# Nanobody mutations at an interface with shikimate kinase

The target was bacterial shikimate kinase: MELAVSRNIFLTGFMGAGKSTVGRLLANLMNRPFVDLDEMIVQRENRTIADIFAAEGEKYFRDCETSVLNELYQQPVAIYATGGGIVVRDENRRTMKGIGSIVYLKTNWTTLKNRLRKSVDRPLVDPDAGWDHVKALLADRQTFYEDADIVVETDGCTPSQVAHKIASGLML

Starting nanobody, numbered sequentially like the target: EVQLVESGGGQVETGGSLRLSCQASGSSYAPDFMAWFRQRPGKEREFVATIDYILNKPTYGSSVKGRFTISRDNAKSTVYLQMNSLKPEDTAVYYCYAEVRGLGSWGQGTQVTVSS

Backbone model:
């Protein structure tokens, strides 16, 4: 039986879920390095992700994600924050499960909608009118995120509480 | 933070066409999704179209489906809204929206006026 603390941890989910904040706290709790996979891609490519998309396109960036994942078994055990799209490829989820645990930081629609409301000069009168299509778009992504070893509801929790829930769940 | 600049608005007769552009700049990351919203006179801002960069999937509001097409050009960091068969009720300020790493940004809007 292999303890989860001896393997990598991959944090997945929307950026509003606090992947980097939770990941740094979890890394400290477990005495492991924290790594942002998007930053690994930037360093390997010596260019920003926006520049990769502009010069090479989306498929190339997704190939970079897969390539980086396939090299991680050569690296020290770490806590990884992942980009939002890495879970779409089945092979990426299989690789992450093979060398670590996938932890989905689930953020409910209410929290995401509140971010959208705060970014306009005037609030929307009907909070669900027109946003149902964005909700459906985000829900389509959730089917890929739910293919995880642990799903953690983050709403109503501090980042520290989320990190402790992850550490506790992995030790069981 | 991403900056969004819309262009391509203007005045057109009923049945005509316009193409709106939204150019994104100032971010090291690609968007998670980009969208168009509009605000018709006396109405609240409403959804028009979105394109998911992760699933590469467009979605449309019911009032524009079949007439409007959202697309993207990664080389120009630009999203387009092709608006065909325009009607007077399409008269609005059209706003671009982008979500990048959990942070949303809006453009300043571009006016579209459809005359009878």
């Amino acid at each position: 039986m292999e303890l989860a603390v001896s393997r990598n941890i991959f944090l997945t989910g929307f950026m509003g879920a606090g992947k980097s904040t939770v990941g740094r706290l979890l890394a400290n709790l477990m005495n492991r390095p924290f790594v942002d996979l998007d930053e690994m891609i930037v360093q390997r490519e010596n260019r920003t992700i926006a520049d990769i998309f502009a010069a090479e396109g989306e498929k190339y960036f997704r190939d970079c994600e897969t390539s980086v994942l396939n090299e991680l078994y050569q690296q020290p055990v770490a806590i990884y924050a992942t980009g939002g799209g890495i879970v779409v490829r089945d092979e990426n989820r299989r690789t992450m499960k093979g060398i670590g645990s996938i932890v989905y930081l689930k953020t409910n629609w209410t929290t995401l909608k509140n971010r959208l409301r705060k970014s306009v000069d005037r609030p929307l009168v009907d909070p669900d009118a027109g946003w149902d299509h964005v909700k459906a778009l985000l829900a389509d992504r959730q089917t890929f995120y739910e293919d995880a070893d642990i799903v953690v509801e983050t709403d109503g929790c501090t980042p520290s509480q989320v990190a402790h829930k992850i550490a506790s769940g992995l030790m069981l | 933070e991403v900056q969004l600049v819309e262009s391509g608005g203007g005045q057109v007769e009923t049945g005509g066409s316009l193409r709106l552009s939204c150019q994104a700049s100032g971010s090291s990351y690609a968007p998670d999704f980009m969208a168009w919203f509009r605000q018709r006179p006396g109405k609240e801002r409403e959804f028009v179209a979105t394109i998911d960069y992760i699933l590469n999937k467009p979605t449309y509001g019911s009032s524009v489906k079949g007439r409007f097409t959202i697309s993207r050009d990664n080389a120009k960091s630009t999203v387009y809204l092709q608006m065909n068969s325009l009607k007077p009720e399409d008269t609005a300020v059209y706003y671009c929206y982008a979500e990048v790493r959990g942070l949303g940004s809006w453009g300043q809007g571009t006016q579209v006026t459809v005359s009878s």

All structures and changes in binding described here were computed, and none was measured.

## Charged and aromatic contacts across the CDRs

The first variant combined Ser27Gly in CDR1 with Arg101Glu in CDR3, and predicted binding was sharply reduced. Ser27 had only grazed target Ala50, whereas Arg101 had formed salt bridges with target Asp36 and Asp38. No reliable pose emerged. Glutamate would probably repel those aspartates, although neither mutation was tested alone.

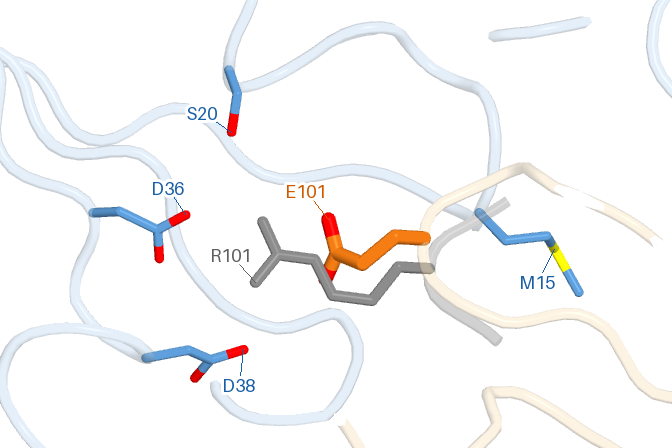
Arg101Glu near target Asp36 and Asp38, with the old side chain gray, the new one orange and target residues blue. In every panel, a dashed line is a polar contact in that particular model; the text counts only contacts that most of the models share.

Glu99Met in CDR3 weakened the modelled interaction. The glutamate had paired with target Arg115, a salt bridge that neutral methionine cannot make. The variant's placement was uncertain, so any replacement contacts could not be assessed.

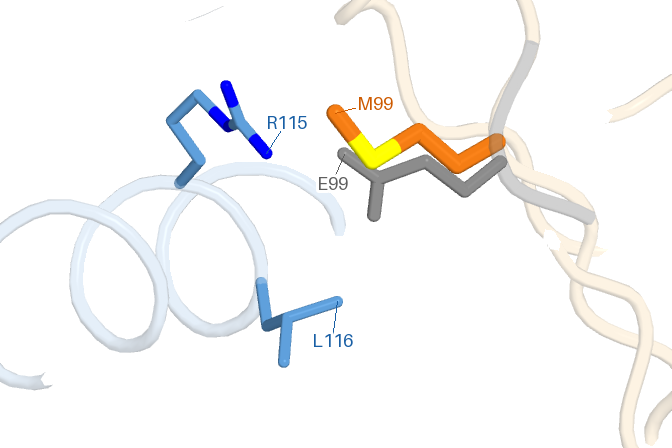
Glu99Met laid onto the earlier pose, beside target Arg115 and Leu116.

Phe33Asp in CDR1 was strongly disfavored by the calculation. The ring had rested against target Val134 and Leu137, and without it the pose was unresolved. A small, charged side chain presumably suited this hydrophobic helical surface poorly.

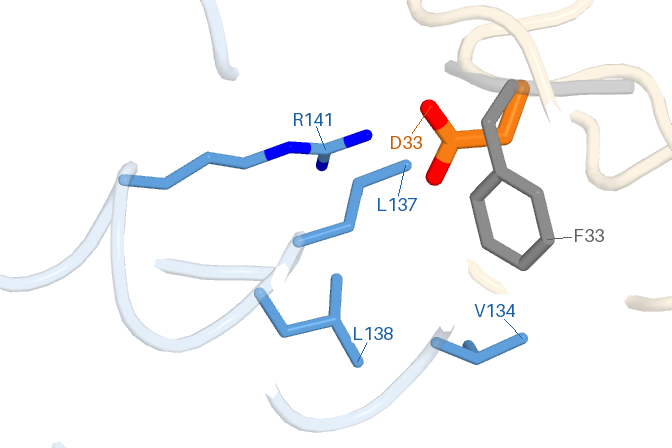
Phe33Asp laid onto the earlier pose, near target Val134 and Leu137.

With Asp52Tyr in CDR2, predicted binding was much weaker. Asp52 had lain against target Leu137 and formed a salt bridge with target Arg141. The variant could not be placed reliably, plausibly because tyrosine removed the charge and added bulk.

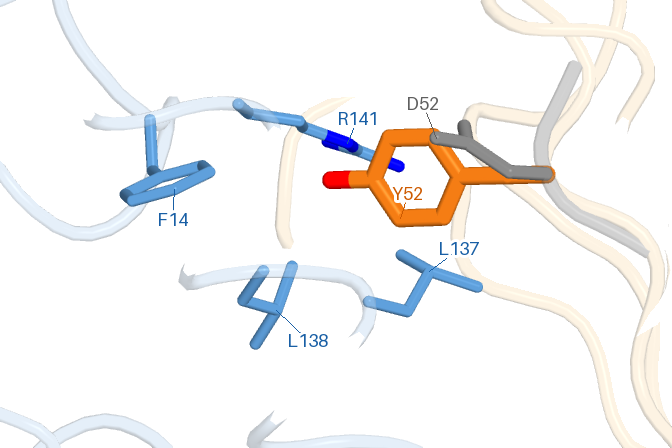
Asp52Tyr laid onto the earlier pose, near target Leu137 and Arg141.

## The CDR1 loop and the flanks of CDR3

Ala30Ile in CDR1, together with Gly104Gln in CDR3, improved predicted binding. Ala30 had contacted target Phe53, and the larger isoleucine also reached target Ile49. Gln104 settled against target Ser119, which glycine had only brushed. Either mutation could have helped by filling space at the interface. This variant became the baseline.

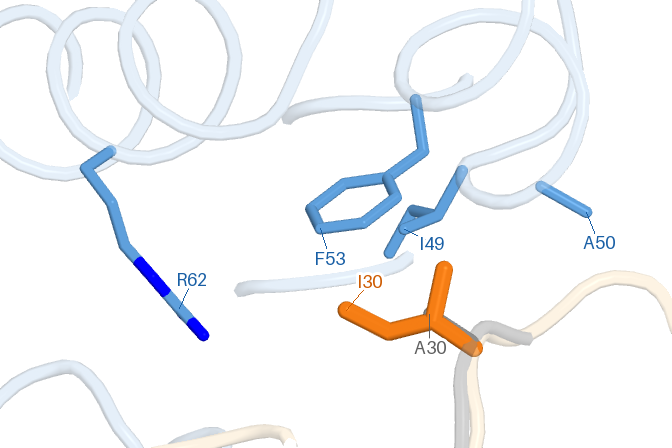
Ala30Ile beside target Ile49 and Phe53.

Predicted binding was reduced when Tyr29His in CDR1 was paired with Glu99Val in CDR3. Tyr29 had hydrogen-bonded to target Glu39 and leaned on target Ile49, while Glu99 had engaged target Met15 and Arg115. The nanobody adopted a different pose, in which His29 made no lasting contact and Val99 merely skimmed target Pro33, Phe34 and Val35. The effects of the two mutations could not be separated.

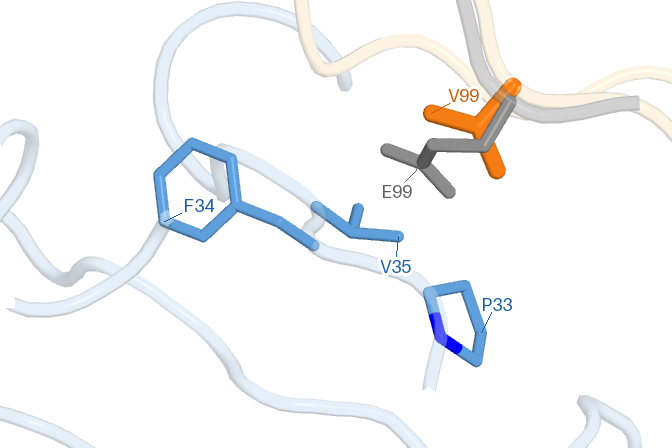
Glu99Val near target Pro33, Phe34 and Val35, with the old binder laid onto the new pose.

Ser27Ile in CDR1 left predicted binding essentially unchanged. Isoleucine made fuller contact with target Ala50 than serine had, but covering so small a side chain apparently added little. The baseline kept serine.

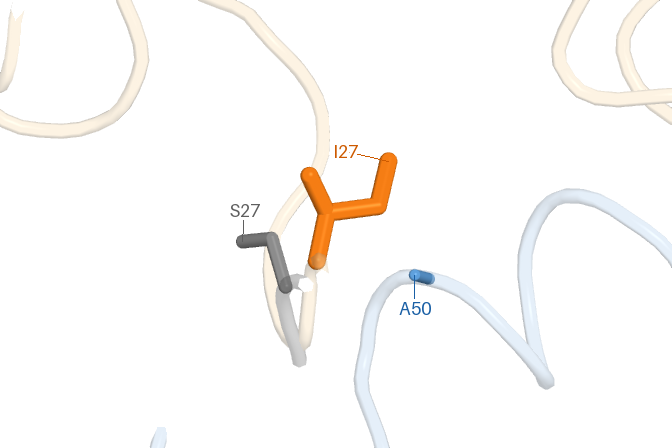
Ser27Ile beside target Ala50.

The modelled interaction became far weaker with Asp32Met in CDR1. Asp32 had touched target Met15 and made a backbone hydrogen bond to target Arg141. The variant gave no dependable pose. Aspartate may have supported the loop's shape or complemented the nearby positive charge, but the contacts alone did not explain the size of the loss.

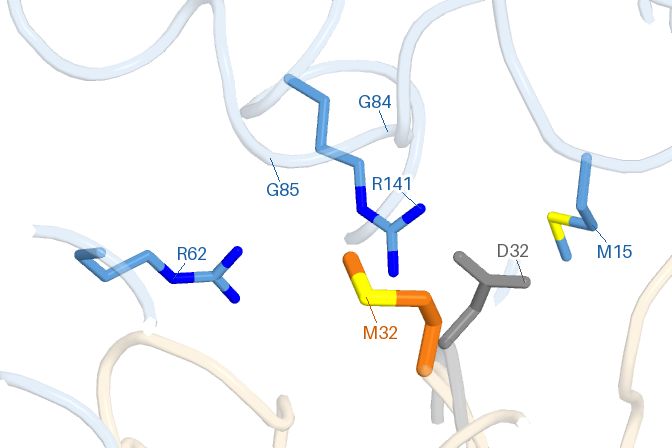
Asp32Met laid onto the earlier pose, near target Met15, Arg62 and Arg141.

Glu99Met was tried again, now alongside Ile30 and Gln104, and predicted binding was stronger. Methionine gave up the salt bridge to target Arg115, kept the contact with target Met15 and added target Leu116 and Trp131, a hydrophobic cluster suited to its flexible, nonpolar chain. Nearby contacts also shifted, with binder Gln104 moving from target Ser119 to Val120.

The same mutation had been disfavored in the starting design. Ile30, Gln104 or both may have steadied the complex enough for methionine to exploit this cluster. Met99 was carried forward.

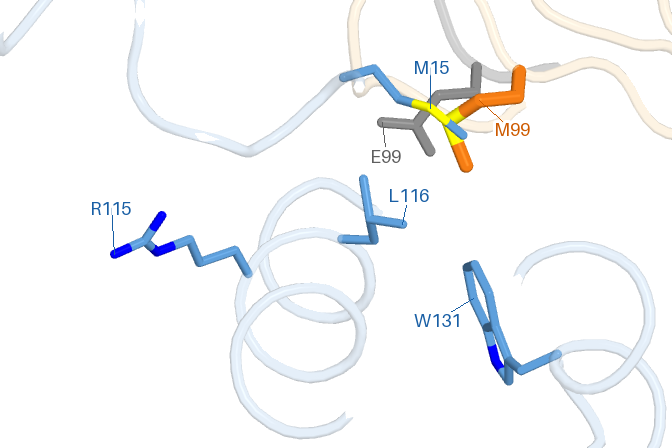
Glu99Met among target Met15, Arg115, Leu116 and Trp131.

Ser28Tyr in CDR1 strengthened the modelled interaction. Serine had contacted target Thr48 and formed backbone-to-backbone hydrogen bonds with target Ile49 and Ala50. Tyrosine preserved these, extended across target Glu39 and Val42, and hydrogen-bonded to Glu39. Its ring and hydroxyl probably suited this mixed nonpolar and acidic surface. Elsewhere, binder Thr59 gained contact with target His133, while binder Phe37, Leu103 and Gln104 each lost some contact. Tyr28 joined the baseline.

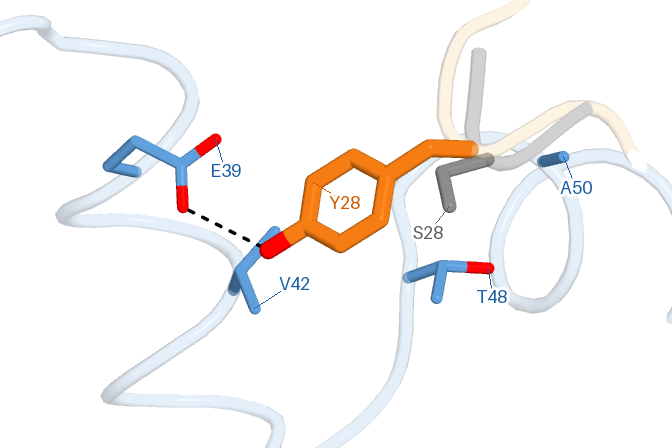
Ser28Tyr with target Glu39, Val42, Thr48 and Ala50.

## The CDR3 tip

Gly102Asn made no appreciable difference to predicted binding and was not kept. Glycine had lightly touched target Met15 and Gly16, whereas asparagine lay against Met15 and hydrogen-bonded to the Gly16 backbone. The cost of removing water from the amide may have offset that bond.

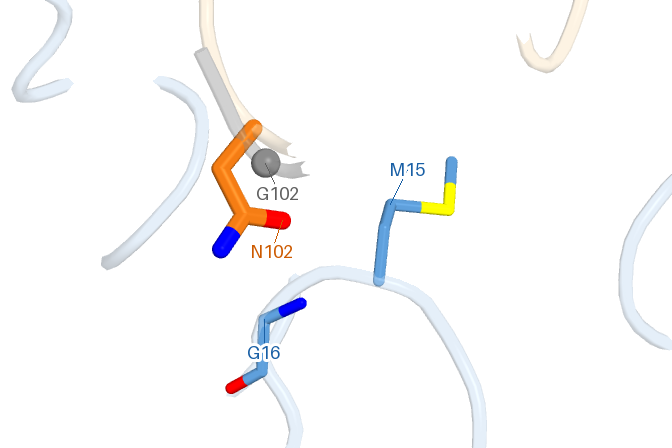
Gly102Asn beside target Met15 and Gly16.

When Gly102Asn was combined with Leu103Arg, predicted binding again stayed about level. Asn102 bonded to the backbone of target Gly16 and made a backbone hydrogen bond to target Ser119. Position 103 had no persistent partner as either leucine or arginine, and binder Thr59 lost contact with target His133. Neither mutation was retained.

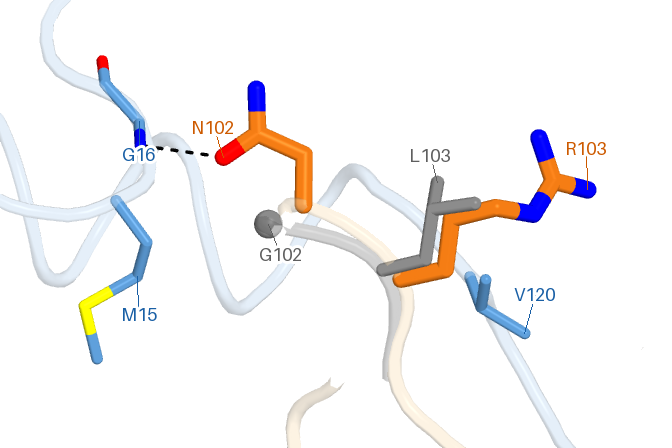
Gly102Asn and Leu103Arg with target Met15, Gly16 and Val120.

Leu103Arg alone was neither favored nor disfavored by the calculation. Neither side chain engaged the target consistently, which probably explained the tolerance for a new charge. Binder Arg45, in the framework, gained contact with target Leu124, to no evident benefit. The baseline stood.

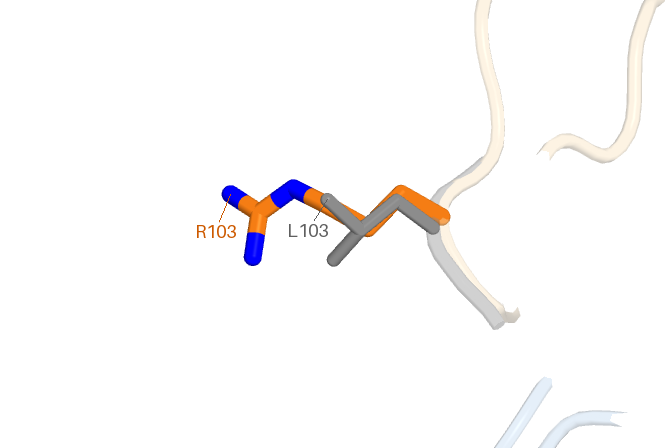
Leu103Arg, with no target residue close enough to be drawn.

## Side chains in CDR2, CDR3 and CDR1

Ile54Tyr in CDR2 with Arg101Asn in CDR3 greatly reduced predicted binding. Tyr54 met the same target residues as isoleucine: Gly84, Gly85 and Arg141. Asn101 lost the salt bridges to target Asp36 and Asp38 and found no stable substitute, while binder Tyr29 shifted from target Glu39 and Ile49 to Asp38. Losing the arginine was a likely cause, consistent with the first variant, but crowding by Tyr54 could not be excluded.

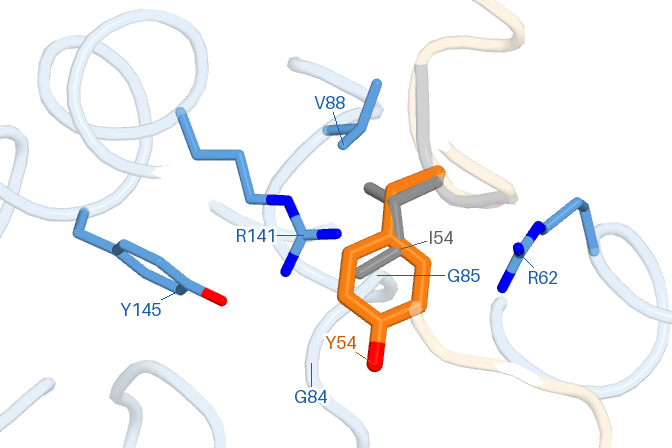
Ile54Tyr near target Gly84, Gly85 and Arg141.

Met34Val in CDR1 with Gly102Asn in CDR3 left the modelled interaction much as it was. Position 34 made no sustained target contact before or after. Asn102 again replaced glycine's faint contact with a hydrogen bond to the target Gly16 backbone. Neither mutation was carried forward.

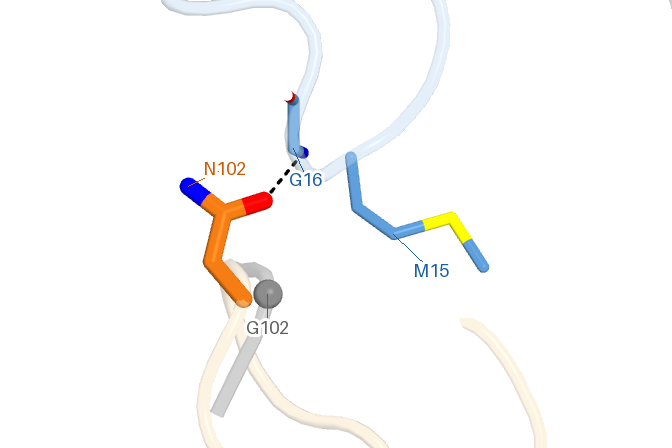
Gly102Asn near target Met15 and Gly16.

Phe33Tyr in CDR1 made predicted binding far weaker. The ring kept its contacts with target Met15 and Leu137 but lost Val134. Binder Ile30 also lost target Phe61, and binder Tyr53 lost target Phe53 and Arg62, although binder Phe37 and Thr50 gained target His133. Together with Phe33Asp, this suggested a snug hydrophobic site that tolerated even an added hydroxyl poorly.

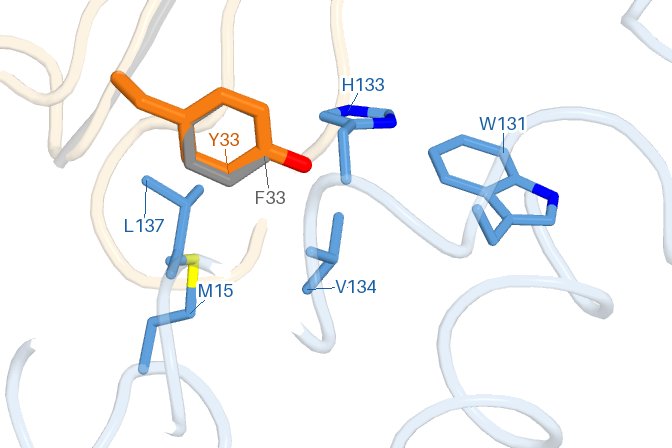
Phe33Tyr near target Met15, Val134 and Leu137.

## The interface as a whole

The best design carried Ser28Tyr, Ala30Ile, Glu99Met and Gly104Gln. Its predicted binding was far stronger than that of the starting nanobody, and its interface was modelled with confidence.

Final sequence: EVQLVESGGGQVETGGSLRLSCQASGSYYIPDFMAWFRQRPGKEREFVATIDYILNKPTYGSSVKGRFTISRDNAKSTVYLQMNSLKPEDTAVYYCYAMVRGLQSWGQGTQVTVSS

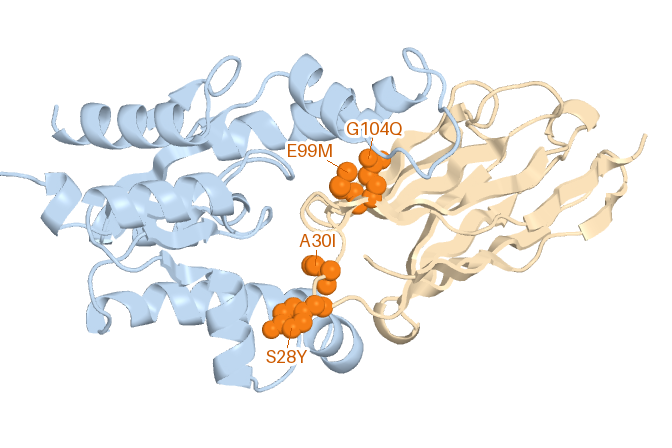
The final complex, with the target pale blue, the binder pale orange and side chains that differ from the start shown as orange spheres.

The predictions favored a CDR1 with tyrosine at position 28, reaching target Glu39 and Val42, and phenylalanine at 33, against target Met15, Val134 and Leu137. Methionine at 99 suited target Met15 and Leu116, but only once Ile30 and Gln104 were present. That pair was favored jointly, with Ile30 covering target Ile49, Phe53 and Phe61, and Gln104 finally bonding to the target Leu116 backbone.

The calculations also favored keeping Asp32 and Asp52 near target Arg141. Paired mutations supported, less directly, keeping Arg101 against target Asp36 and Asp38, Tyr29 against target Glu39, and Ile54 against target Gly84 and Gly85. The mutations tried at binder positions 27, 34, 102 and 103 offered no predicted gain, even when they added contacts. The predictions argued against polar groups at position 33, larger neutral replacements for Asp32 or Asp52, and probably the loss of positive charge at 101.